The target, a barstar family protein from Streptomyces: MAALVESARASSVPLHVLDLSGVTDKSAFLTACARALDFPSWFGHNWDALADSLSDLAPGTVVVVSGWRAYAEARPGEWETAREILAEAVPLTALLTLE

The starting binder, a nanobody: QVQLQESGGGLVQAGGSLRLSCAASGNTSIIRAVGWYRQAPGKERELVASINRYGETDYADSVKGRFTISRDNAKNTVYLQMNSLKPEDTAVYYCAADDWRTLRGGGPRRREYPYWGQGTQVTVSS

The predicted pose of the binder on its target:
């Protein structure tokens, strides 16, 4: 985890930290994504819009996801969908921190 | 590449129910969202309901609480359950589908829908 993050920074690859501390539902999660990844103001705040917005990120973008356990425990089905979207986003690598 | 066939329209009395079906065929793996539109005589076509590949739904205010959109992925079919029908629901109902290549960062109301069915008439009598 830390080594991969440091490698990304050394390579000038775009790196974003998605901090999910205090996030326990879909609305808060999508808001956190929009802020951390600088989505435009017309972002639709739904899973399909998230998937589309992620596809526009620069190839090789690294997204480090921290504080996710509370969301995963509060809304496990939503978290499964979110994780799947992040994992399937072609231009990026999503890294979940160990909790 | 994608063909859409609506069914389930007809004549119904006010307060009644109908269930519309939209069966998709062809290269259905590219479909990201399905929407139901309607067009009454002399009016513009309007979005009634949509459902995306993640099961997220959206509804026009005029049908919220009365209409429910759902999807059966095994049958490649999307349904519109229409309850408590009113004469103003009278229209030709169209099923439309998008593909992943036409979407950029928006919600269902910002989609281009390149595939359309032929339409099915719904008539609600007083």
């Amino acid at each position: 985890m830390a080594a991969l993050v440091e490698s990304a920074r050394a390579s000038s690859v775009p790196l974003h930290v998605l901090d999910l501390s205090g996030v326990t539902d879909k609305s808060a999660f999508l808001t956190a994504c929009a802020r951390a990844l600088d989505f435009p103001s017309w972002f639709g705040h739904n899973w399909d819009a998230l998937a589309d917005s992620l596809s526009d990120l620069a190839p090789g973008t690294v997204v480090v996801v921290s504080g996710w356990r509370a969301y995963a425990e509060a809304r496990p089905g939503e978290w499964e969908t979110a994780r799947e979207i992040l994992a399937e986003a072609v231009p990026l690598t999503a890294l979940l921190t160990l909790e | 590449q994608v063909q859409l066939q609506e069914s389930g329209g007809g004549l119904v009395q006010a307060g009644g129910s109908l269930r519309l079906s939209c069966a998709a065929s062809g290269n259905t793996s590219i479909i990201r969202a399905v929407g139901w539109y309607r067009q009454a005589p002399g009016k513009e076509r309007e979005l009634v309901a949509s459902i995306n590949r993640y099961g997220e739904t959206d509804y026009a205010d005029s049908v919220k609480g009365r209409f429910t959109i759902s999807r059966d992925n095994a049958k490649n079919t999307v349904y519109l359950q229409m309850n408590s029908l009113k004469p103003e629901d009278t229209a030709v109902y169209y099923c439309a589908a998008d593909d992943w290549r036409t979407l950029r960062g928006g919600g269902p109301r910002r989609r281009e829908y390149p595939y359309w069915g032929q339409g099915t008439q719904v008539t609600v009598s007083s």

Residues are numbered sequentially along each chain, not by an antibody scheme. All structures and binding outcomes here were computed, and none was measured.

The site was an acidic, largely helical patch. The nanobody's Arg32 (CDR1), Arg53 (CDR2), Arg104 and Arg111 (CDR3) formed salt bridges among the target's Asp48, Asp52 and Asp56. In CDR2, Tyr54 lay against target Trp47, Asp48 and Ile85. Nearby, Glu56 paired with target Lys26, rested on Asn46 and Trp47, and hydrogen-bonded to the backbone of Trp47 and Asp48.

With Y54F+G106L+R110Y in place, the target was predicted to be engaged less well than by the starting design. The variant could not be placed reliably. Tyr54 had lost its hydroxyl, and Gly106, which skimmed target Trp42, Ala49 and Asp52, had gained a side chain that may not have fitted. Arg110 had made no lasting contact.

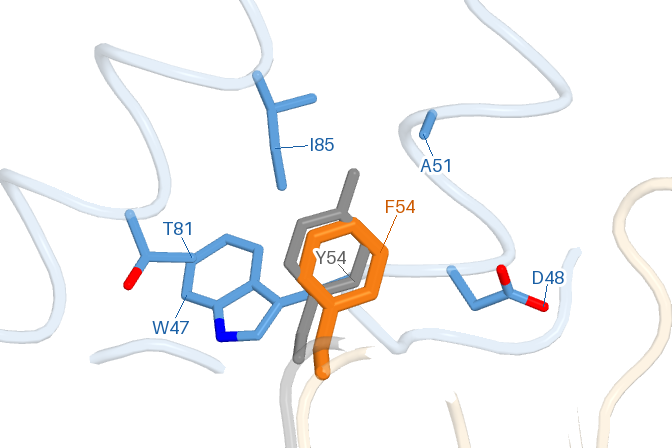
Y54F beside target Trp47, Asp48 and Ile85, with the old side chain gray, the new one orange and target residues blue. These views use one predicted model apiece and draw its polar contacts as dashes; the text goes by what most predictions agree on, which may be fewer bonds.

If Y54F+G105A+G106A was made, predicted binding was poorer, and the pose was uncertain. Both glycines ran close to the target's Trp42 and Asp52, where even methyl groups might crowd or stiffen the loop. Y54F was present again, though, so I could not separate the causes.

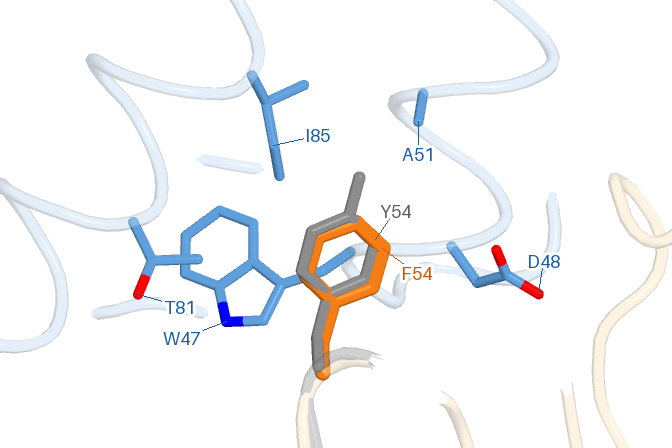
Y54F with target Trp47, Asp48, Ala51, Thr81 and Ile85.

Against the starting design, E56I+L103F came out weaker in the prediction. No dependable pose emerged. Leu103 had only brushed the target's Asp48 and Asp52, so the likelier cause was Ile56, which could neither pair with target Lys26 nor accept backbone hydrogen bonds through its side chain.

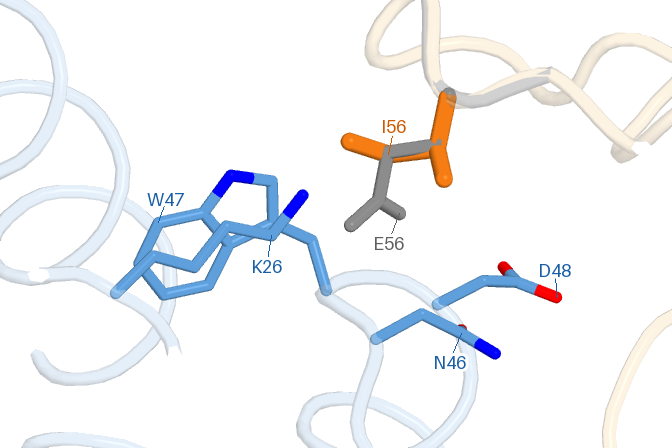
E56I overlaid on the earlier pose, near target Lys26, Asn46, Trp47 and Asp48.

With L103H+R110F, modelled engagement improved, and this became the best design so far. Leu103 had grazed the target's aspartates, but neither His103 nor Phe110 held a lasting contact. The contacts therefore did not explain the gain.

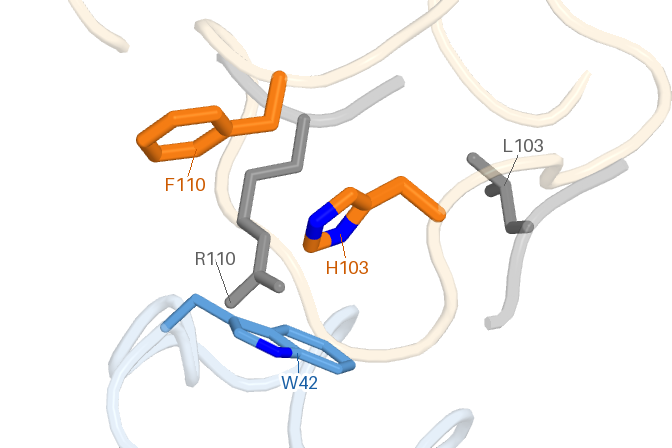
L103H+R110F near target Trp42, with the old binder overlaid on the new pose.

If T102Y+H103L was added, binding was expected to be poorer. Neither Thr102 nor His103 had consistently touched the target, yet the variant had no reliable placement. An effect on the shape of CDR3 was possible, but the contacts offered no answer.

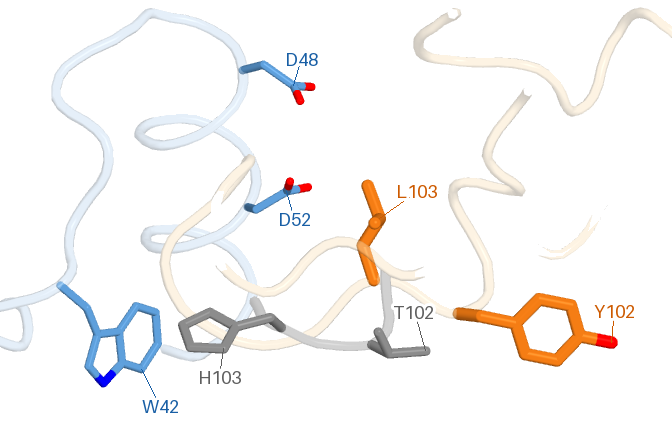
T102Y+H103L overlaid on the earlier pose, near target Trp42, Asp48 and Asp52.

E56Q+P108H was much weaker in the model than the best design so far. Its pose was unresolved. Glutamine kept the size of Glu56 but not the charge that paired with target Lys26, suggesting that shape alone was insufficient. Replacing Pro108, which brushed target Asn46, may also have loosened CDR3.

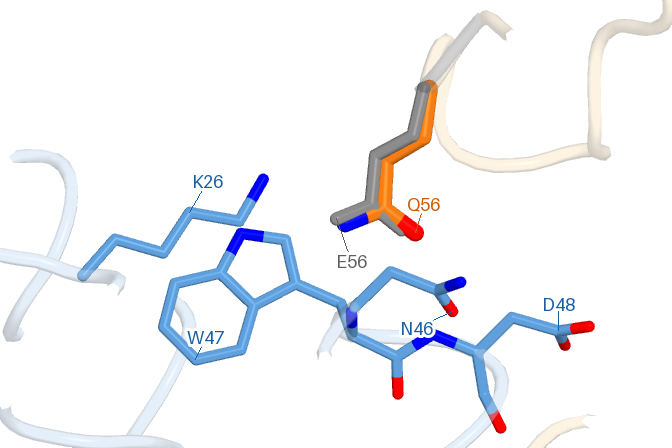
E56Q overlaid on the earlier pose, beside target Lys26, Asn46, Trp47 and Asp48.

With W100K+T102Y+G107N, the target was predicted to be engaged better, and all three swaps were carried forward. Where Thr102 had made no lasting contact, Tyr102 lay against target Asp48 and hydrogen-bonded through its own backbone to Asp52. Lys100 stayed clear of the target, and Asn107 gave up the glycine's light touch on target Gly44 and Asn46.

Their neighbours also engaged: Arg101 bonded to the backbone of target Asp52 and formed a salt bridge with Asp56, while Gly106's backbone bonded to target Asn46. CDR3 seemed better seated, although no single swap could claim the credit.

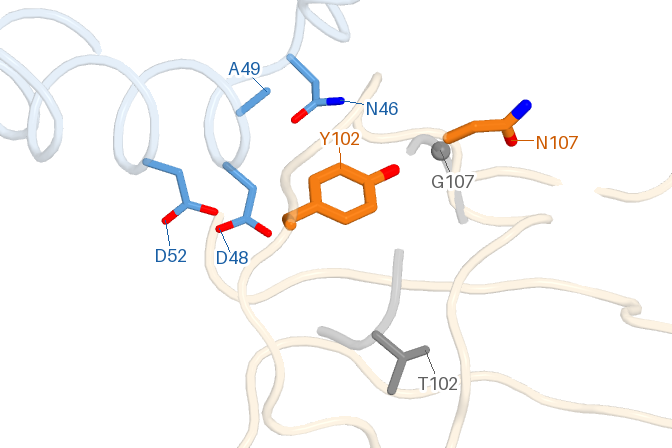
T102Y+G107N near target Asn46, Asp48 and Asp52, with the old binder overlaid on the new pose.

If Y54G+Y102E was made, computed binding was far poorer, with no trustworthy pose. Glycine removed the ring that covered target Trp47, Ala51 and Ile85. Glu102 replaced the other ring with a negative charge where the target's Asp48 and Asp52 would probably repel it.

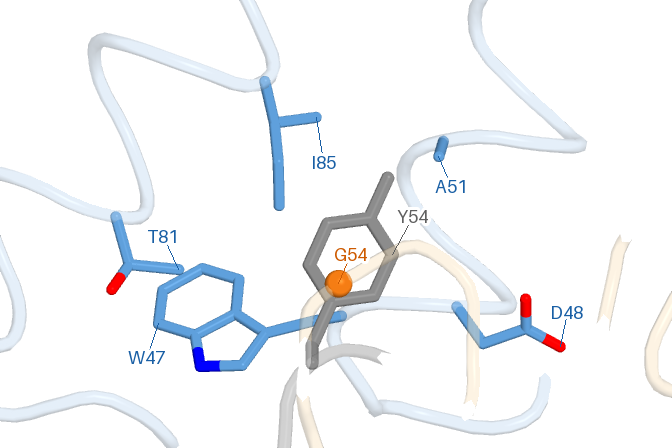
Y54G beside target Trp47, Asp48, Ala51, Thr81 and Ile85.

Relative to the best design so far, R101Q+H103L was predicted to be weaker. Gln101 kept none of the arginine's bonds to target Asp52, Ser55 and Asp56, and the binder's Arg53 lost a salt bridge to Asp52. Position 103 merely traded a light touch on target Trp42 for one on Asp52. The lost bonds offered one explanation, but the leucine could equally have mattered.

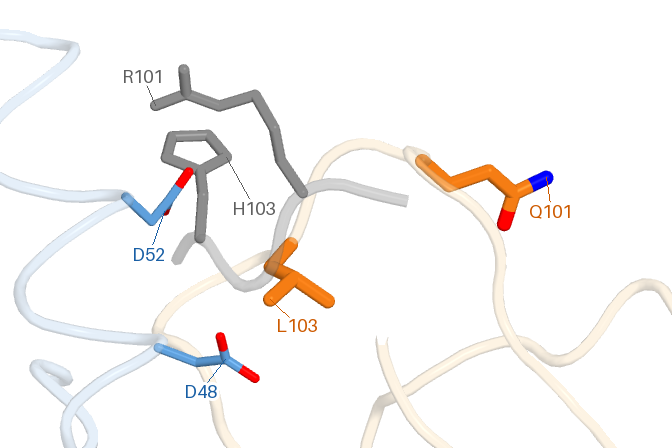
R101Q+H103L near target Asp48 and Asp52, with the old binder overlaid on the new pose.

With H103I+G105F, modelled engagement was much worse. The variant found no settled position. His103 had only grazed target Trp42, but Gly105 had made a backbone-to-backbone hydrogen bond with target Gly44. So close an approach probably left no room for a phenyl ring.

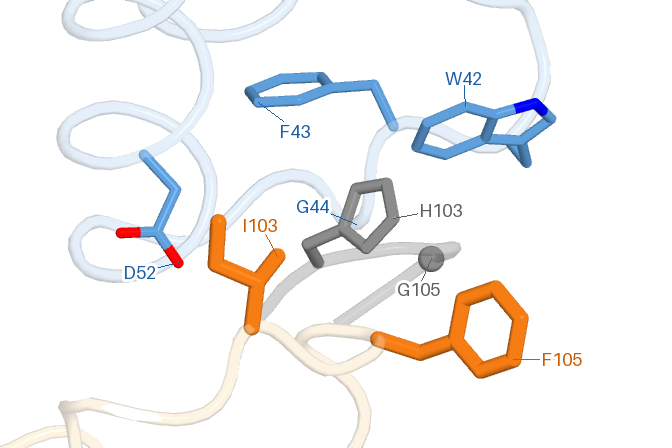
H103I+G105F overlaid on the earlier pose, near target Trp42, Phe43, Gly44 and Asp52.

If E56K+Y102K was introduced, binding was expected to be far poorer, and the pose could not be trusted. Lysines might seem suited to an acidic target, but Glu56 had faced the target's own Lys26, so that swap presumably turned attraction into repulsion. Lys102 also gave up the ring that had rested on target Asp48.

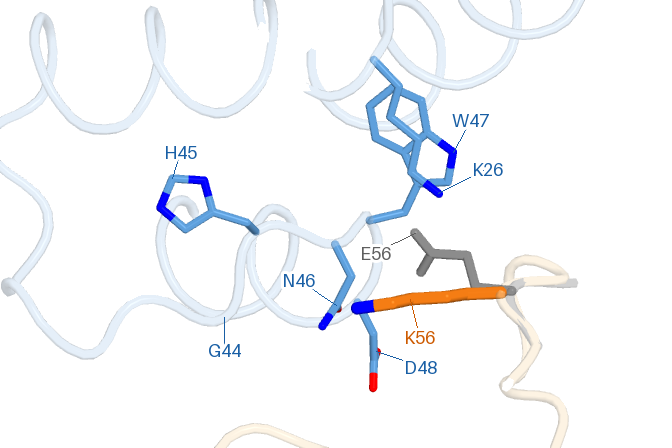
E56K overlaid on the earlier pose, near target Lys26, Asn46, Trp47 and Asp48.

N52P+R104A was weaker in the prediction than the best design so far. Arg104 had leaned on target Trp42, whereas alanine only grazed Trp42 and Gly44. The binder's Asn52 had brushed target Asn46 and Asp48, and proline retained only the latter.

The backbones of Arg53 and Tyr54 gained hydrogen bonds to target Asp48, and Tyr54 also bonded to Glu88. However, Arg32 lost its salt bridge to target Asp48, and Arg53 lost those to Asp48 and Asp52. The gains apparently did not cover the losses.

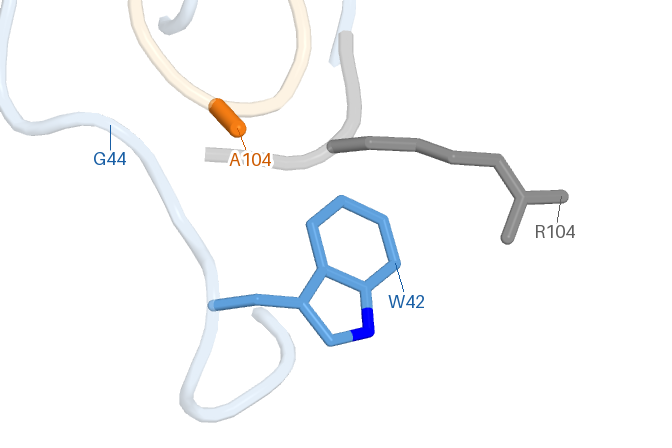
R104A beside target Trp42 and Gly44.

With R101Q+F110R, the target was predicted to be engaged far better, making this the best design so far. Neither new side chain held a lasting contact, and Arg101's bonds to target Asp52, Ser55 and Asp56 disappeared. Instead, the pose shifted. Arg32 let go of target Asp48 and Asp52, and Arg53 left Asp48 for Glu88. The binder's Asn52 hydrogen-bonded to target Asp48, and Tyr54 reached target Thr81.

R101Q had lost when paired with H103L, so its effect seemed to depend on context. The gain plausibly came from the new seating, which I could not assign to either swap.

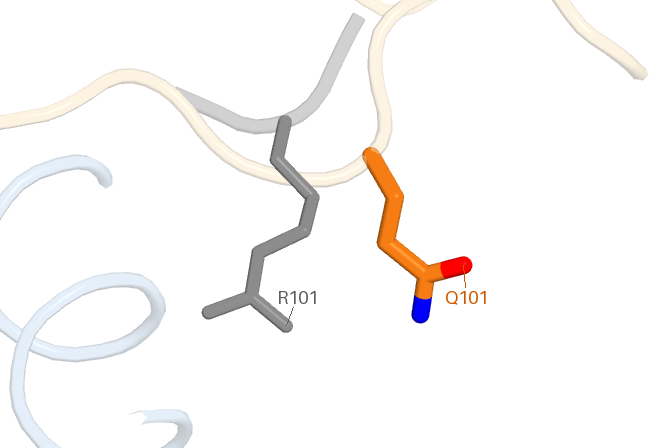
R101Q, with the old binder overlaid on the new pose and no target residue close enough to draw.

If Y54K+E56L+G105L was made, modelled binding was far poorer. No convincing pose remained. Lys54 put a charge where the ring had covered target Trp47, Thr81 and Ile85. Leu56 relieved a close approach of like charges with target Asp48, but forfeited the salt bridge to Lys26 and the backbone hydrogen bonds. Leu105 added bulk where the glycine's backbone had bonded to target Gly44 and Asp52. Any of these could have been costly.

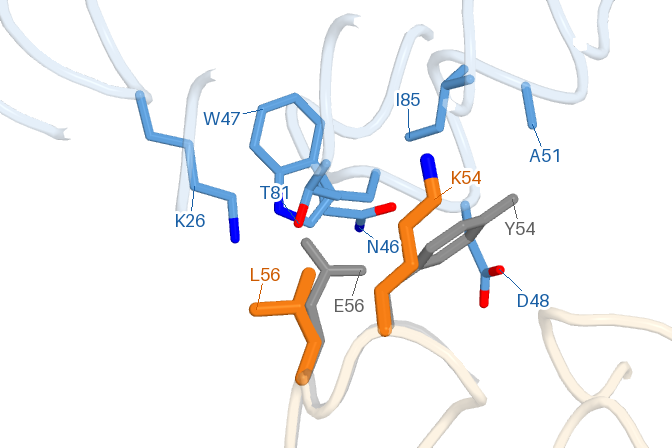
Y54K+E56L overlaid on the earlier pose, near target Lys26, Trp47, Asp48, Thr81 and Ile85.

Compared with the best design so far, Y102T+H103L+R104P was computed to be much weaker. Tyr102 had spread across target Ala51, Asp52 and Ser55, while threonine reached only Asp52. Pro104 lost the arginine's contact with target Trp42 and just brushed Asp52. Leu103 settled against target Asp48, which histidine had only grazed, but this apparently could not replace the surface the two larger side chains had covered.

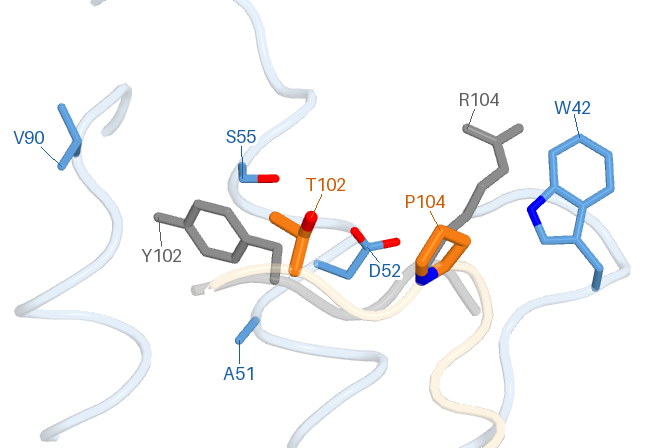
Y102T+R104P with target Trp42, Ala51, Asp52 and Ser55.

With Y54G+G106L, predicted engagement was far worse, and the placement was unreliable. Glycine stripped away Tyr54's contacts with target Trp47, Asp48, Thr81 and Ile85. Leu106 may also have disturbed the backbone hydrogen bond from that position to target Asn46.

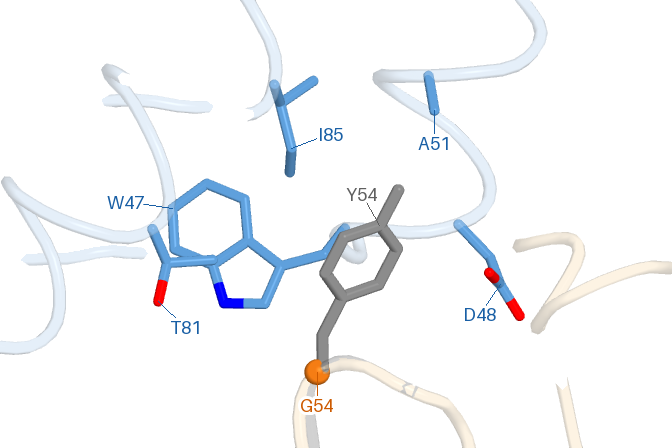
Y54G overlaid on the earlier pose, beside target Trp47, Asp48, Thr81 and Ile85.

The best design overall carried W100K+R101Q+T102Y+L103H+G107N, with position 110 back at its original arginine. It was predicted to bind far better than the starting nanobody, and its interface was modelled with confidence.

Its sequence: QVQLQESGGGLVQAGGSLRLSCAASGNTSIIRAVGWYRQAPGKERELVASINRYGETDYADSVKGRFTISRDNAKNTVYLQMNSLKPEDTAVYYCAADDKQYHRGGNPRRREYPYWGQGTQVTVSS

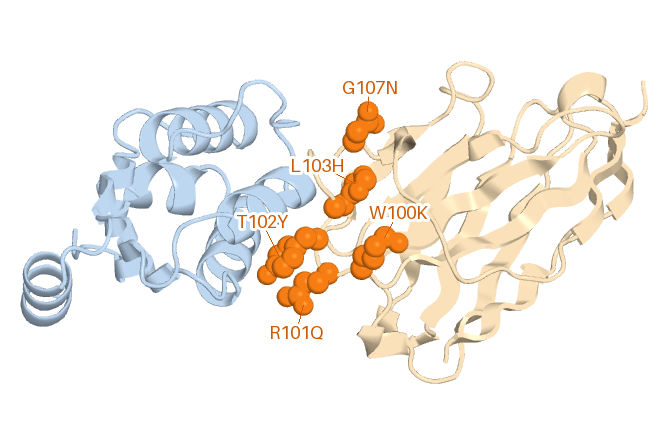
The final complex, with the target pale blue, the binder pale orange and side chains that differ from the start as orange spheres.

For this target, the predictions favored a CDR2 with tyrosine at 54 over the target's Trp47, Thr81 and Ile85, and glutamate at 56 to meet its Lys26 and the Trp47–Asp48 backbone. In CDR3, they favored tyrosine at 102 along the target's Ala51, Asp52 and Ser55, and a long arginine at 104 against its Trp42. Glycines at 105 and 106 let the loop's backbone bond to target Gly44, Asp52 and Asn46. The binder's Asn52 and Arg111 met target Asp48, and Arg53 met target Glu88.

The predictions argued against removing either tyrosine, neutralizing or reversing Glu56, shortening Arg104, adding side chains at 105 or 106, or returning His103 to leucine. These swaps always came with others, so each warning is an inference. Despite the site's acidity, the favored design had given up several salt bridges, suggesting that close fit mattered more than pairing every aspartate.